Biochemist: The target is ribosome-binding factor A from Dadabacteria bacterium.

Target sequence: MSHSYKRSARISDLLIKEISEMLVRGKIKDPRVSSASITAVRVTDDMGYAKVFFTSFDERSDTQEMLEGLKNATGYIKSTLSKRLRIKKIPNIEFEYDDLVEKGGRIDELIKDLSDEQA

Starting minibinder: SKKAFKLLLELKLLYIERKPKEFLEHLEKVAKVFSKKQIFKFGKFIFNAGSYYDKRLKKAFEKKVNEIFENQ

Structural biologist: All the structures and binding outcomes here are computed by a model rather than measured.

Biochemist: Should the binder mutation A49T weaken binding relative to the starting design?

Structural biologist: No, it should bind better, and it becomes the best design so far. The model cannot place the starting binder reliably. With threonine in this loop, a pose emerges in which it grazes the target's Ile16, Ile38 and Thr39. Its branched side chain may help seat the loop.

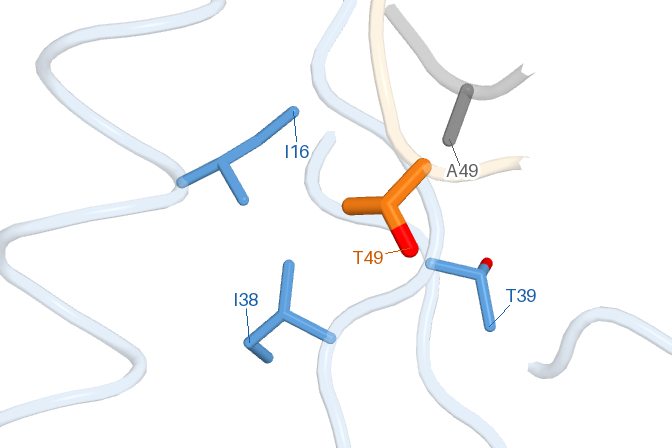
A49T beside the target's Ile16, Ile38 and Thr39, with the old side chain gray, the new one orange and target residues blue. These views use one predicted model apiece and draw its polar contacts as dashes; a bond that most other predictions lack is treated as absent in the text.

Biochemist: True or false: K2R strengthens binding.

Structural biologist: False; predicted binding is essentially unchanged, so Lys2 stays. In helix 1, lysine rests against the target's Ser34, whereas arginine only brushes Asp58. Either long, positive side chain seems acceptable.

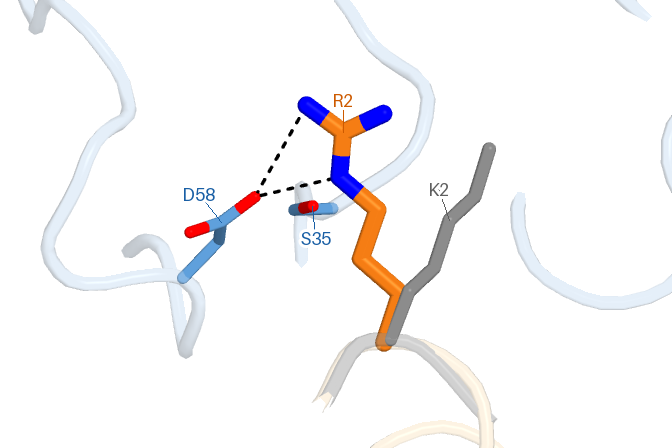
K2R near the target's Ser35 and Asp58, with the old binder laid onto the new pose.

Biochemist: Where does N48R stand relative to the best design so far?

Structural biologist: Far behind in the prediction, so it is dropped. Asn48, in helix 3, has no lasting target contact, yet arginine leaves no reliable pose. Added length or charge could be responsible, but the contacts don't say.

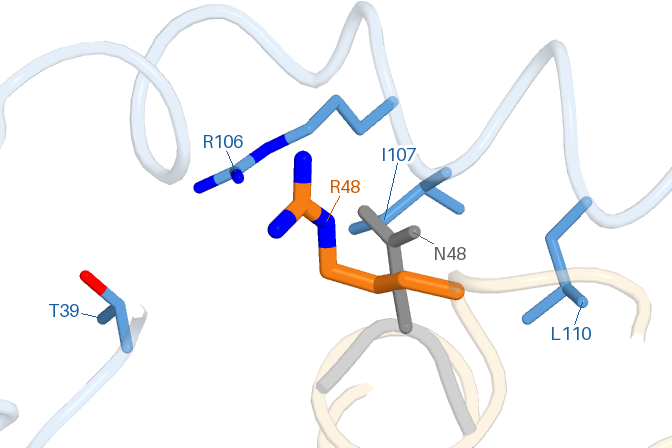
N48R laid onto the earlier pose, near the target's Thr39, Arg106, Ile107 and Leu110.

Biochemist: Do F47M and K58V together make the binder stickier?

Structural biologist: No, the model makes it far less sticky, and neither is kept. Phe47 in helix 3 and Lys58 in helix 4 have no regular hold on the target, so lost contacts cannot explain why the pose becomes uncertain. The binder's own fold may suffer.

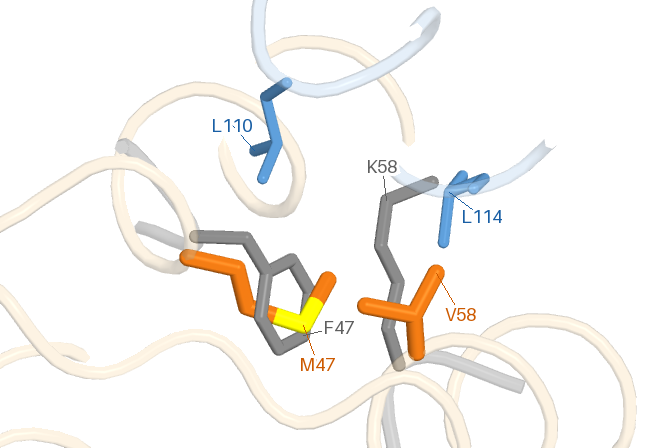
F47M and K58V laid onto the earlier pose, with the target's Leu110 and Leu114.

Biochemist: Is the variant with L13D and F47W a poorer binder?

Structural biologist: Yes, a far poorer one by prediction, with no dependable pose, and it is discarded. Leu13, in helix 1, lies against the target's Ser20, Glu21, Val24 and Arg25. Aspartate plausibly spoils that greasy contact, though this pair cannot separate its effect from the tryptophan's.

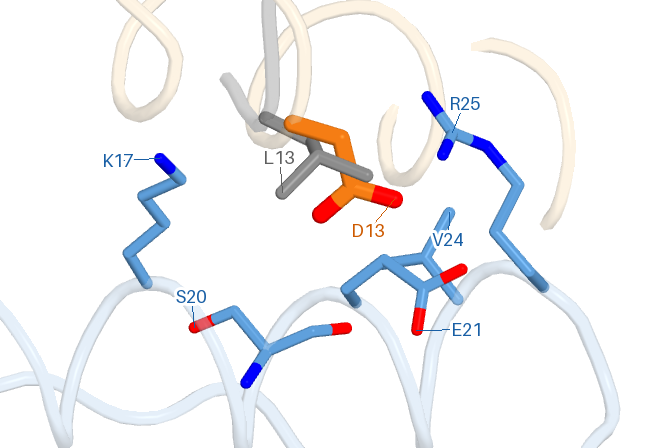
L13D laid onto the earlier pose, facing the target's Lys17, Ser20, Glu21, Val24 and Arg25.

Biochemist: True or false: with K44H and Y53H, the binder no longer binds as well as the best design so far.

Structural biologist: True, it is expected to bind less well, so both are left out. Lys44 in helix 3 grazes the target's Ile111, while neither histidine, nor the original loop tyrosine, makes a lasting contact. The binder shifts: its Ile16 meets the target's Ile16 and its Arg18 pairs with Asp13. However, its Phe5 leaves Phe57 and its Ser51 loses a backbone hydrogen bond to Asp13, losses that apparently outweigh the gains.

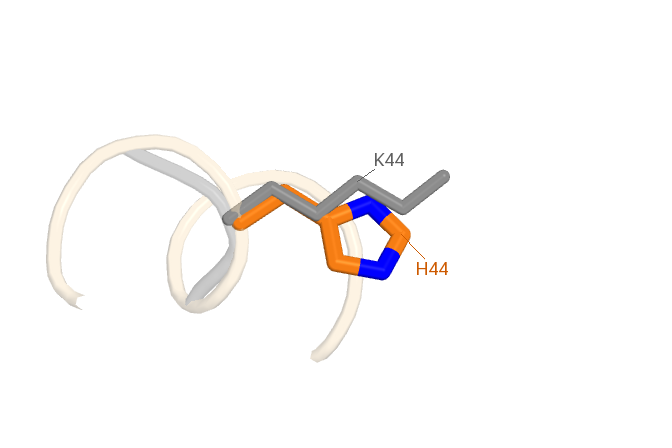
K44H with the old binder laid onto the new pose, and no target residue close enough to draw.

Biochemist: Should K41R with F45I bind worse than the best design so far?

Structural biologist: No, it should bind far better, and both mutations in helix 3 carry forward. Lys41 has no stable contact, but in the shifted pose Arg41 hydrogen-bonds to the backbone of the target's Ser56 and Phe57 and forms salt bridges with Glu59 and Glu102. Arginine's broad, charged tip suits such multiple partners. Ile45 retains the phenylalanine's contacts with the target's Phe57 and Val101, exchanging Thr39 for Thr55. Either mutation, or both, could drive the gain.

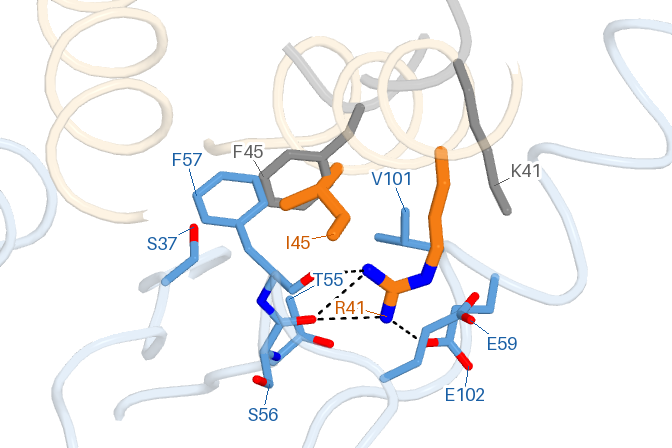
K41R and F45I among the target's Ser37, Thr55, Ser56, Phe57, Glu59, Val101 and Glu102.

Biochemist: True or false: K12H strengthens binding.

Structural biologist: True, predicted binding improves, and His12 joins the best design so far. Lys12, in helix 1, hydrogen-bonds to the target's Ser20, Ser37 and Ile38 backbone. Histidine gives up those bonds, keeping only the contact with Phe57, and binder Arg41 loses its bond to Ser56. Meanwhile, binder Leu9 and Ile16 gain contacts with the target's Ser35 and Ile16, respectively. Perhaps the compact ring lets the helix settle more snugly.

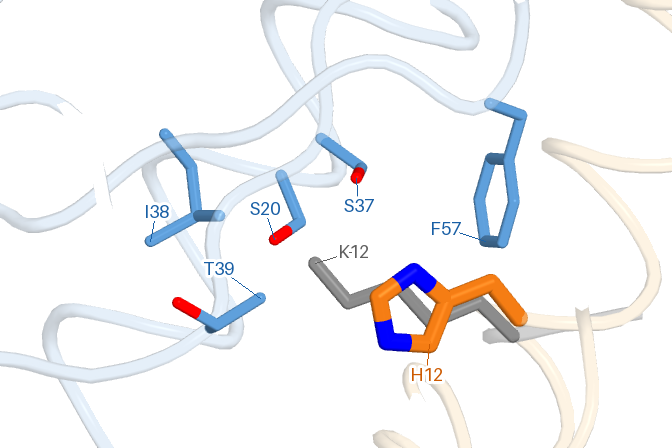
K12H beside the target's Ser20, Ser37, Ile38, Thr39 and Phe57.

Biochemist: Where does the pair L9N and L13F stand?

Structural biologist: Far behind the best design so far in the model, so both leucines stay. Leu9 covers the target's Val24, Ser35, Ser37 and Phe57, and Leu13 also leans on Val24. The variant has no trustworthy pose. Asparagine may be too polar for this patch, or phenylalanine too bulky.

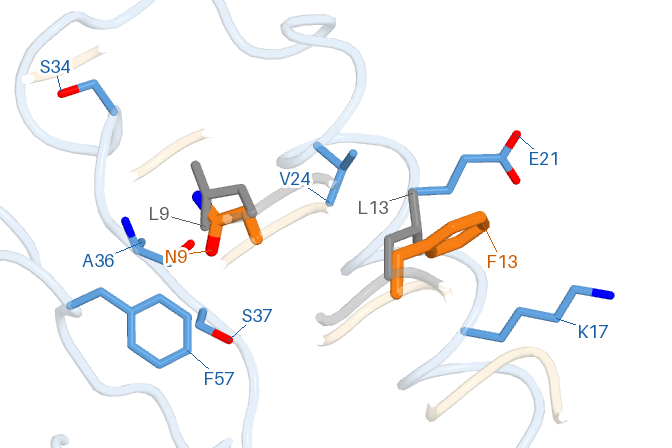
L9N and L13F near the target's Lys17, Glu21, Val24, Ser34, Ser37 and Phe57.

Biochemist: Does combining L8F with L13K make it stickier?

Structural biologist: No, it is predicted to be far less sticky and is set aside. Leu8, in helix 1, touches the target's Phe57, while lysine at 13 would bring a charge up against Val24. That mismatch might explain the lack of a clear pose, but the new ring could contribute too.

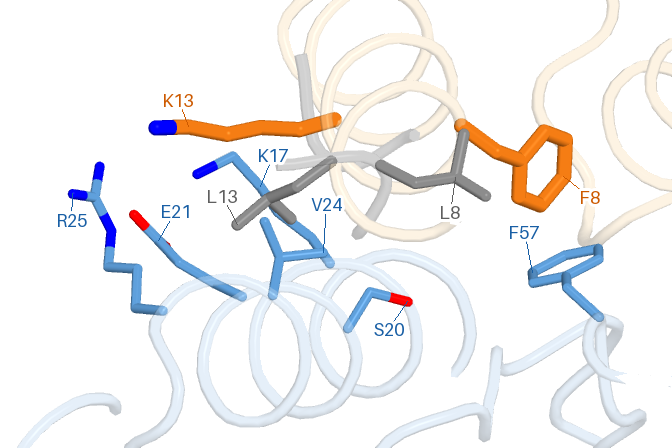
L8F and L13K with the target's Lys17, Ser20, Glu21, Val24, Arg25 and Phe57.

Biochemist: Is L13D alone a poorer binder?

Structural biologist: Yes, far poorer as modelled, and Leu13 remains. This single mutation is enough to leave the pose unresolved. Leucine's fit across the target's Ser20, Glu21, Val24 and Arg25 seems to matter, consistent with the phenylalanine and lysine variants also faring badly.

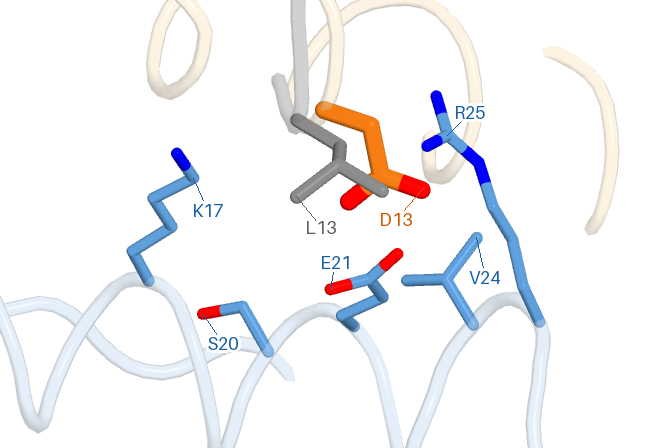
L13D alone laid onto the earlier pose, beside the target's Lys17, Ser20, Glu21, Val24 and Arg25.

Biochemist: True or false: with L9M and I16E, it no longer binds as well.

Structural biologist: True, it should bind far less well, and neither is adopted. No convincing pose remains. Methionine changes the shape that fits between the target's Val24 and Phe57, while glutamate puts a charge where binder Ile16, in helix 1, meets the target's Ile16 and Lys17. Either could be costly.

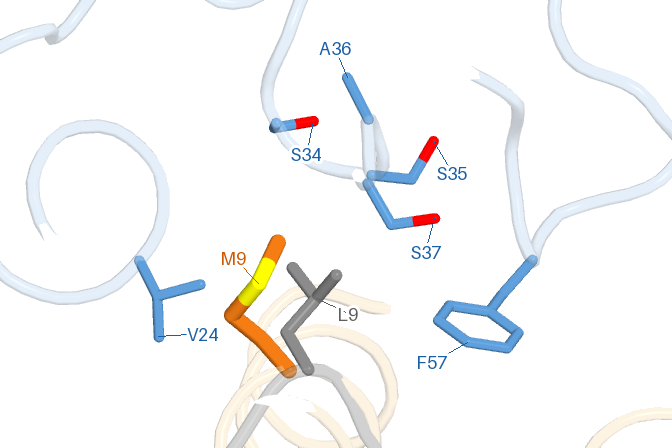
L9M laid onto the earlier pose, near the target's Val24, Ser34, Ser35, Ser37 and Phe57.

Biochemist: Should L13P with E17R bind worse?

Structural biologist: Yes, far worse by prediction, so both are rejected. Binder Glu17 forms a salt bridge with the target's Arg25 but sits near the like-charged Glu21, and arginine would reverse both relationships. Proline removes the leucine's packing and may distort helix 1. The model finds no firm pose to distinguish these effects.

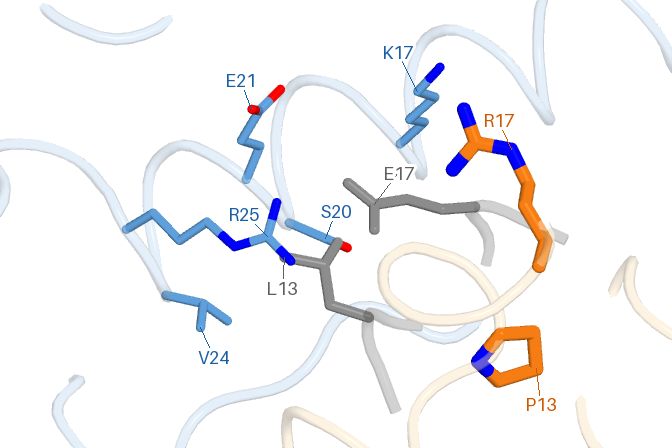
L13P and E17R laid onto the earlier pose, facing the target's Lys17, Ser20, Glu21, Val24 and Arg25.

Biochemist: True or false: F5L with S51D strengthens binding.

Structural biologist: False; computed binding gets far weaker, and the pair is dropped. In helix 1, Phe5 contacts the target's Phe57 and Asp58, whereas leucine contacts Ser35 and Phe57. Loop residue Ser51 hydrogen-bonds to the target's Asp13 through both backbone and side chain. Aspartate loses both bonds and would probably repel Asp13. The pose also shifts, taking binder Ile46 off Phe57, and the blame cannot be divided.

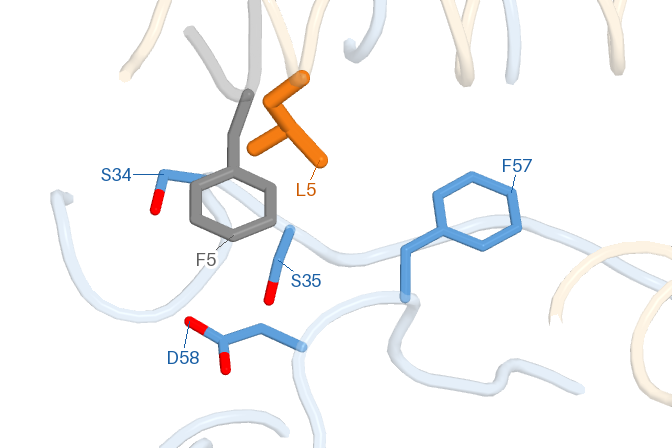
F5L beside the target's Ser34, Ser35, Phe57 and Asp58.

Biochemist: Where does L8Y with R56K stand?

Structural biologist: Ahead in the prediction, making it the best design so far. Tyr8 keeps the leucine's contact with the target's Phe57 and adds packing and a hydrogen bond to Ser37, a good use of a ring bearing a hydroxyl. Binder Arg41 regains its bond to Ser56, although binder Glu10 loses Val24 and Arg25. Position 56, in helix 4, has no lasting contact before or after, so tyrosine is the likelier contributor, though it is not isolated.

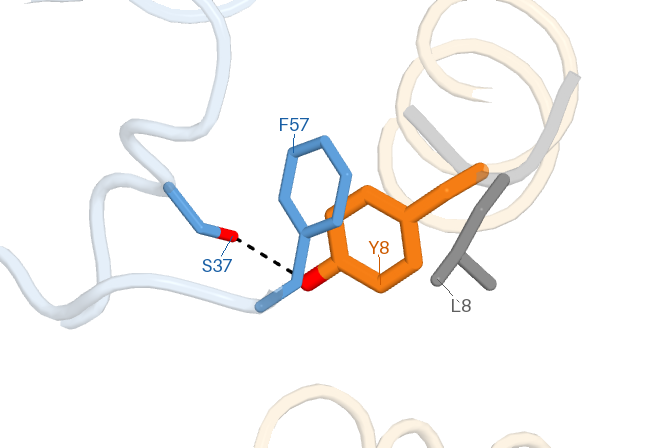
L8Y against the target's Ser37 and Phe57.

Biochemist: Do F42V and N48S make it stickier?

Structural biologist: No, it should be far less sticky, so neither stays. In helix 3, Val42 still touches the target's Phe57, but offers less surface than phenylalanine. Asn48 by now rests on the target's Leu100, whereas serine only skims Thr39, Val101 and Ile107. The binder moves, and its Leu9 loses Phe57. Both smaller side chains may loosen the fit.

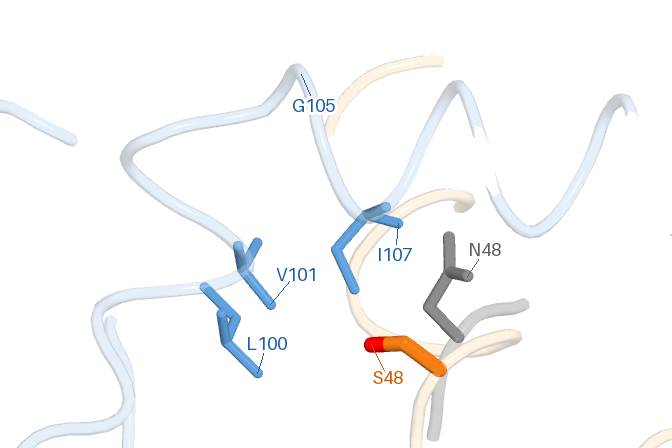
N48S near the target's Leu100, Val101, Gly105 and Ile107.

Biochemist: Is the variant with L9I and R41G a poorer binder?

Structural biologist: Yes, far poorer in the model, with no credible pose, and it is discarded. Glycine cannot reproduce Arg41's bonds to the target's Ser56, Phe57 and Glu59, and tends to destabilize helices. Isoleucine also reshapes Leu9's contact with the target's Leu23, Val24 and Phe57, so either may be responsible.

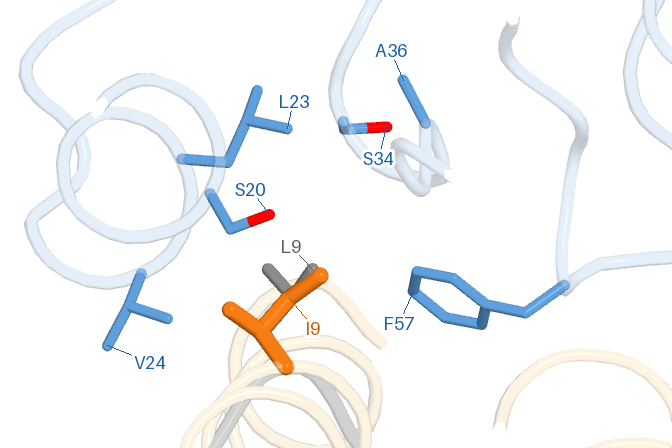
L9I laid onto the earlier pose, among the target's Ser20, Leu23, Val24, Ser34, Ala36 and Phe57.

Biochemist: True or false: with I16F, it no longer binds as well.

Structural biologist: True, it is expected to bind far less well, and isoleucine stays. Its contact with the target's Ile16 and Lys17 gives way to an uncertain pose. Together with the earlier glutamate variant, this suggests the site needs a particular aliphatic shape, beyond mere hydrophobicity.

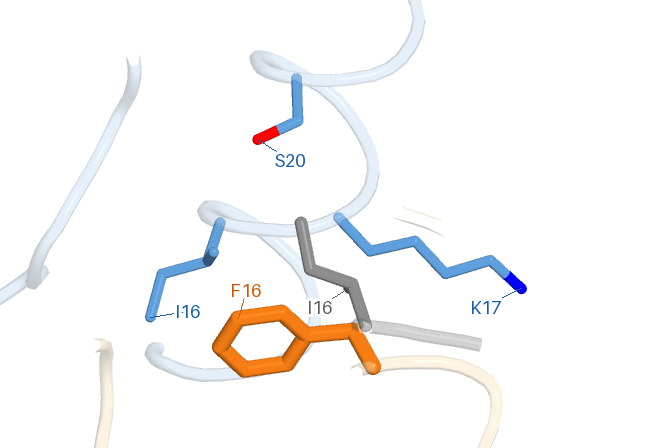
I16F beside the target's Ile16, Lys17 and Ser20.

Biochemist: Should N48E bind worse than the best design so far?

Structural biologist: Yes, it should bind far worse, and it is not kept. Glutamate abandons the target's Leu100 and only grazes Thr39. The pose shifts, pulling binder Phe5 off Ser34 and Ser35, and binder Leu9 off Leu23. Arginine and the serine-containing pair also fare badly, so asparagine's size and neutrality may both matter.

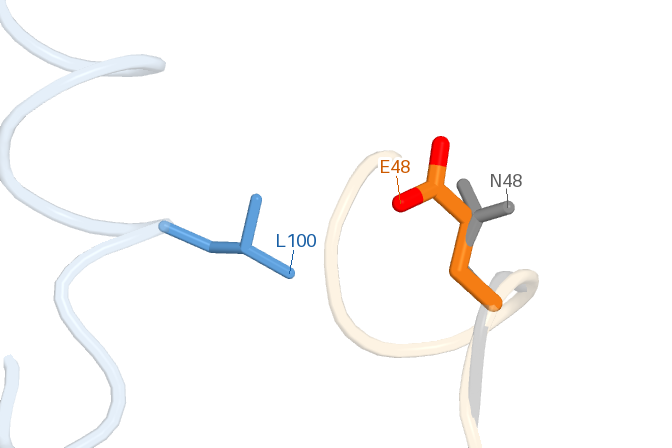
N48E near the target's Leu100, with the old binder laid onto the new pose.

Biochemist: Which design is best overall?

Structural biologist: The one combining L8Y, K12H, K41R, F45I, A49T and R56K. It has a confidently modelled interface and is predicted to bind far better than the start.

Final sequence: SKKAFKLYLELHLLYIERKPKEFLEHLEKVAKVFSKKQIFRFGKIIFNTGSYYDKKLKKAFEKKVNEIFENQ

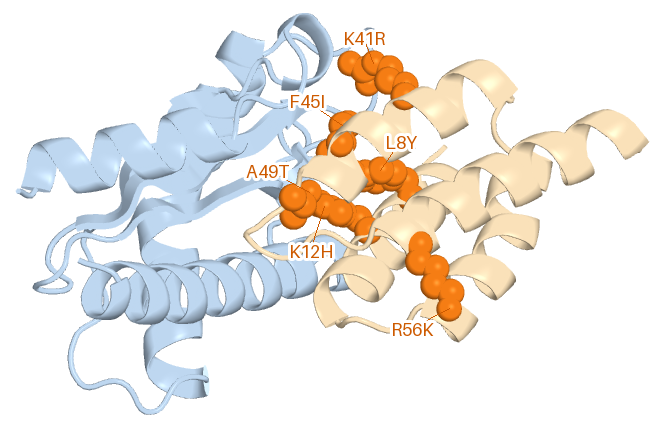
The final complex, with the target pale blue, the binder pale orange and the mutated side chains as orange spheres.

Biochemist: What does this target want from a binder?

Structural biologist: The predictions favor enclosing the target's Phe57 with aromatic and aliphatic side chains: binder Phe5, Tyr8, Leu9, Phe42 and Ile45. Binder Leu13 and Ile16 extend that packing along the target helix bearing Ile16 and Val24.

Around this core, they favor well-placed polar groups. Binder Tyr8 and His12 both hydrogen-bond to Ser37 in the final model, and Arg41 engages Glu59 and the nearby backbone. Binder Asn48 rests on Leu100, while in the following loop Thr49 and Gly50 hold Thr39, and Ser51 bonds to Asp13.

They argue against aspartate at binder position 13, phenylalanine at 16, and arginine or glutamate at 48. Replacing Leu9, removing Arg41 or placing an acid at 51 also looks risky, though that evidence comes only from paired mutations.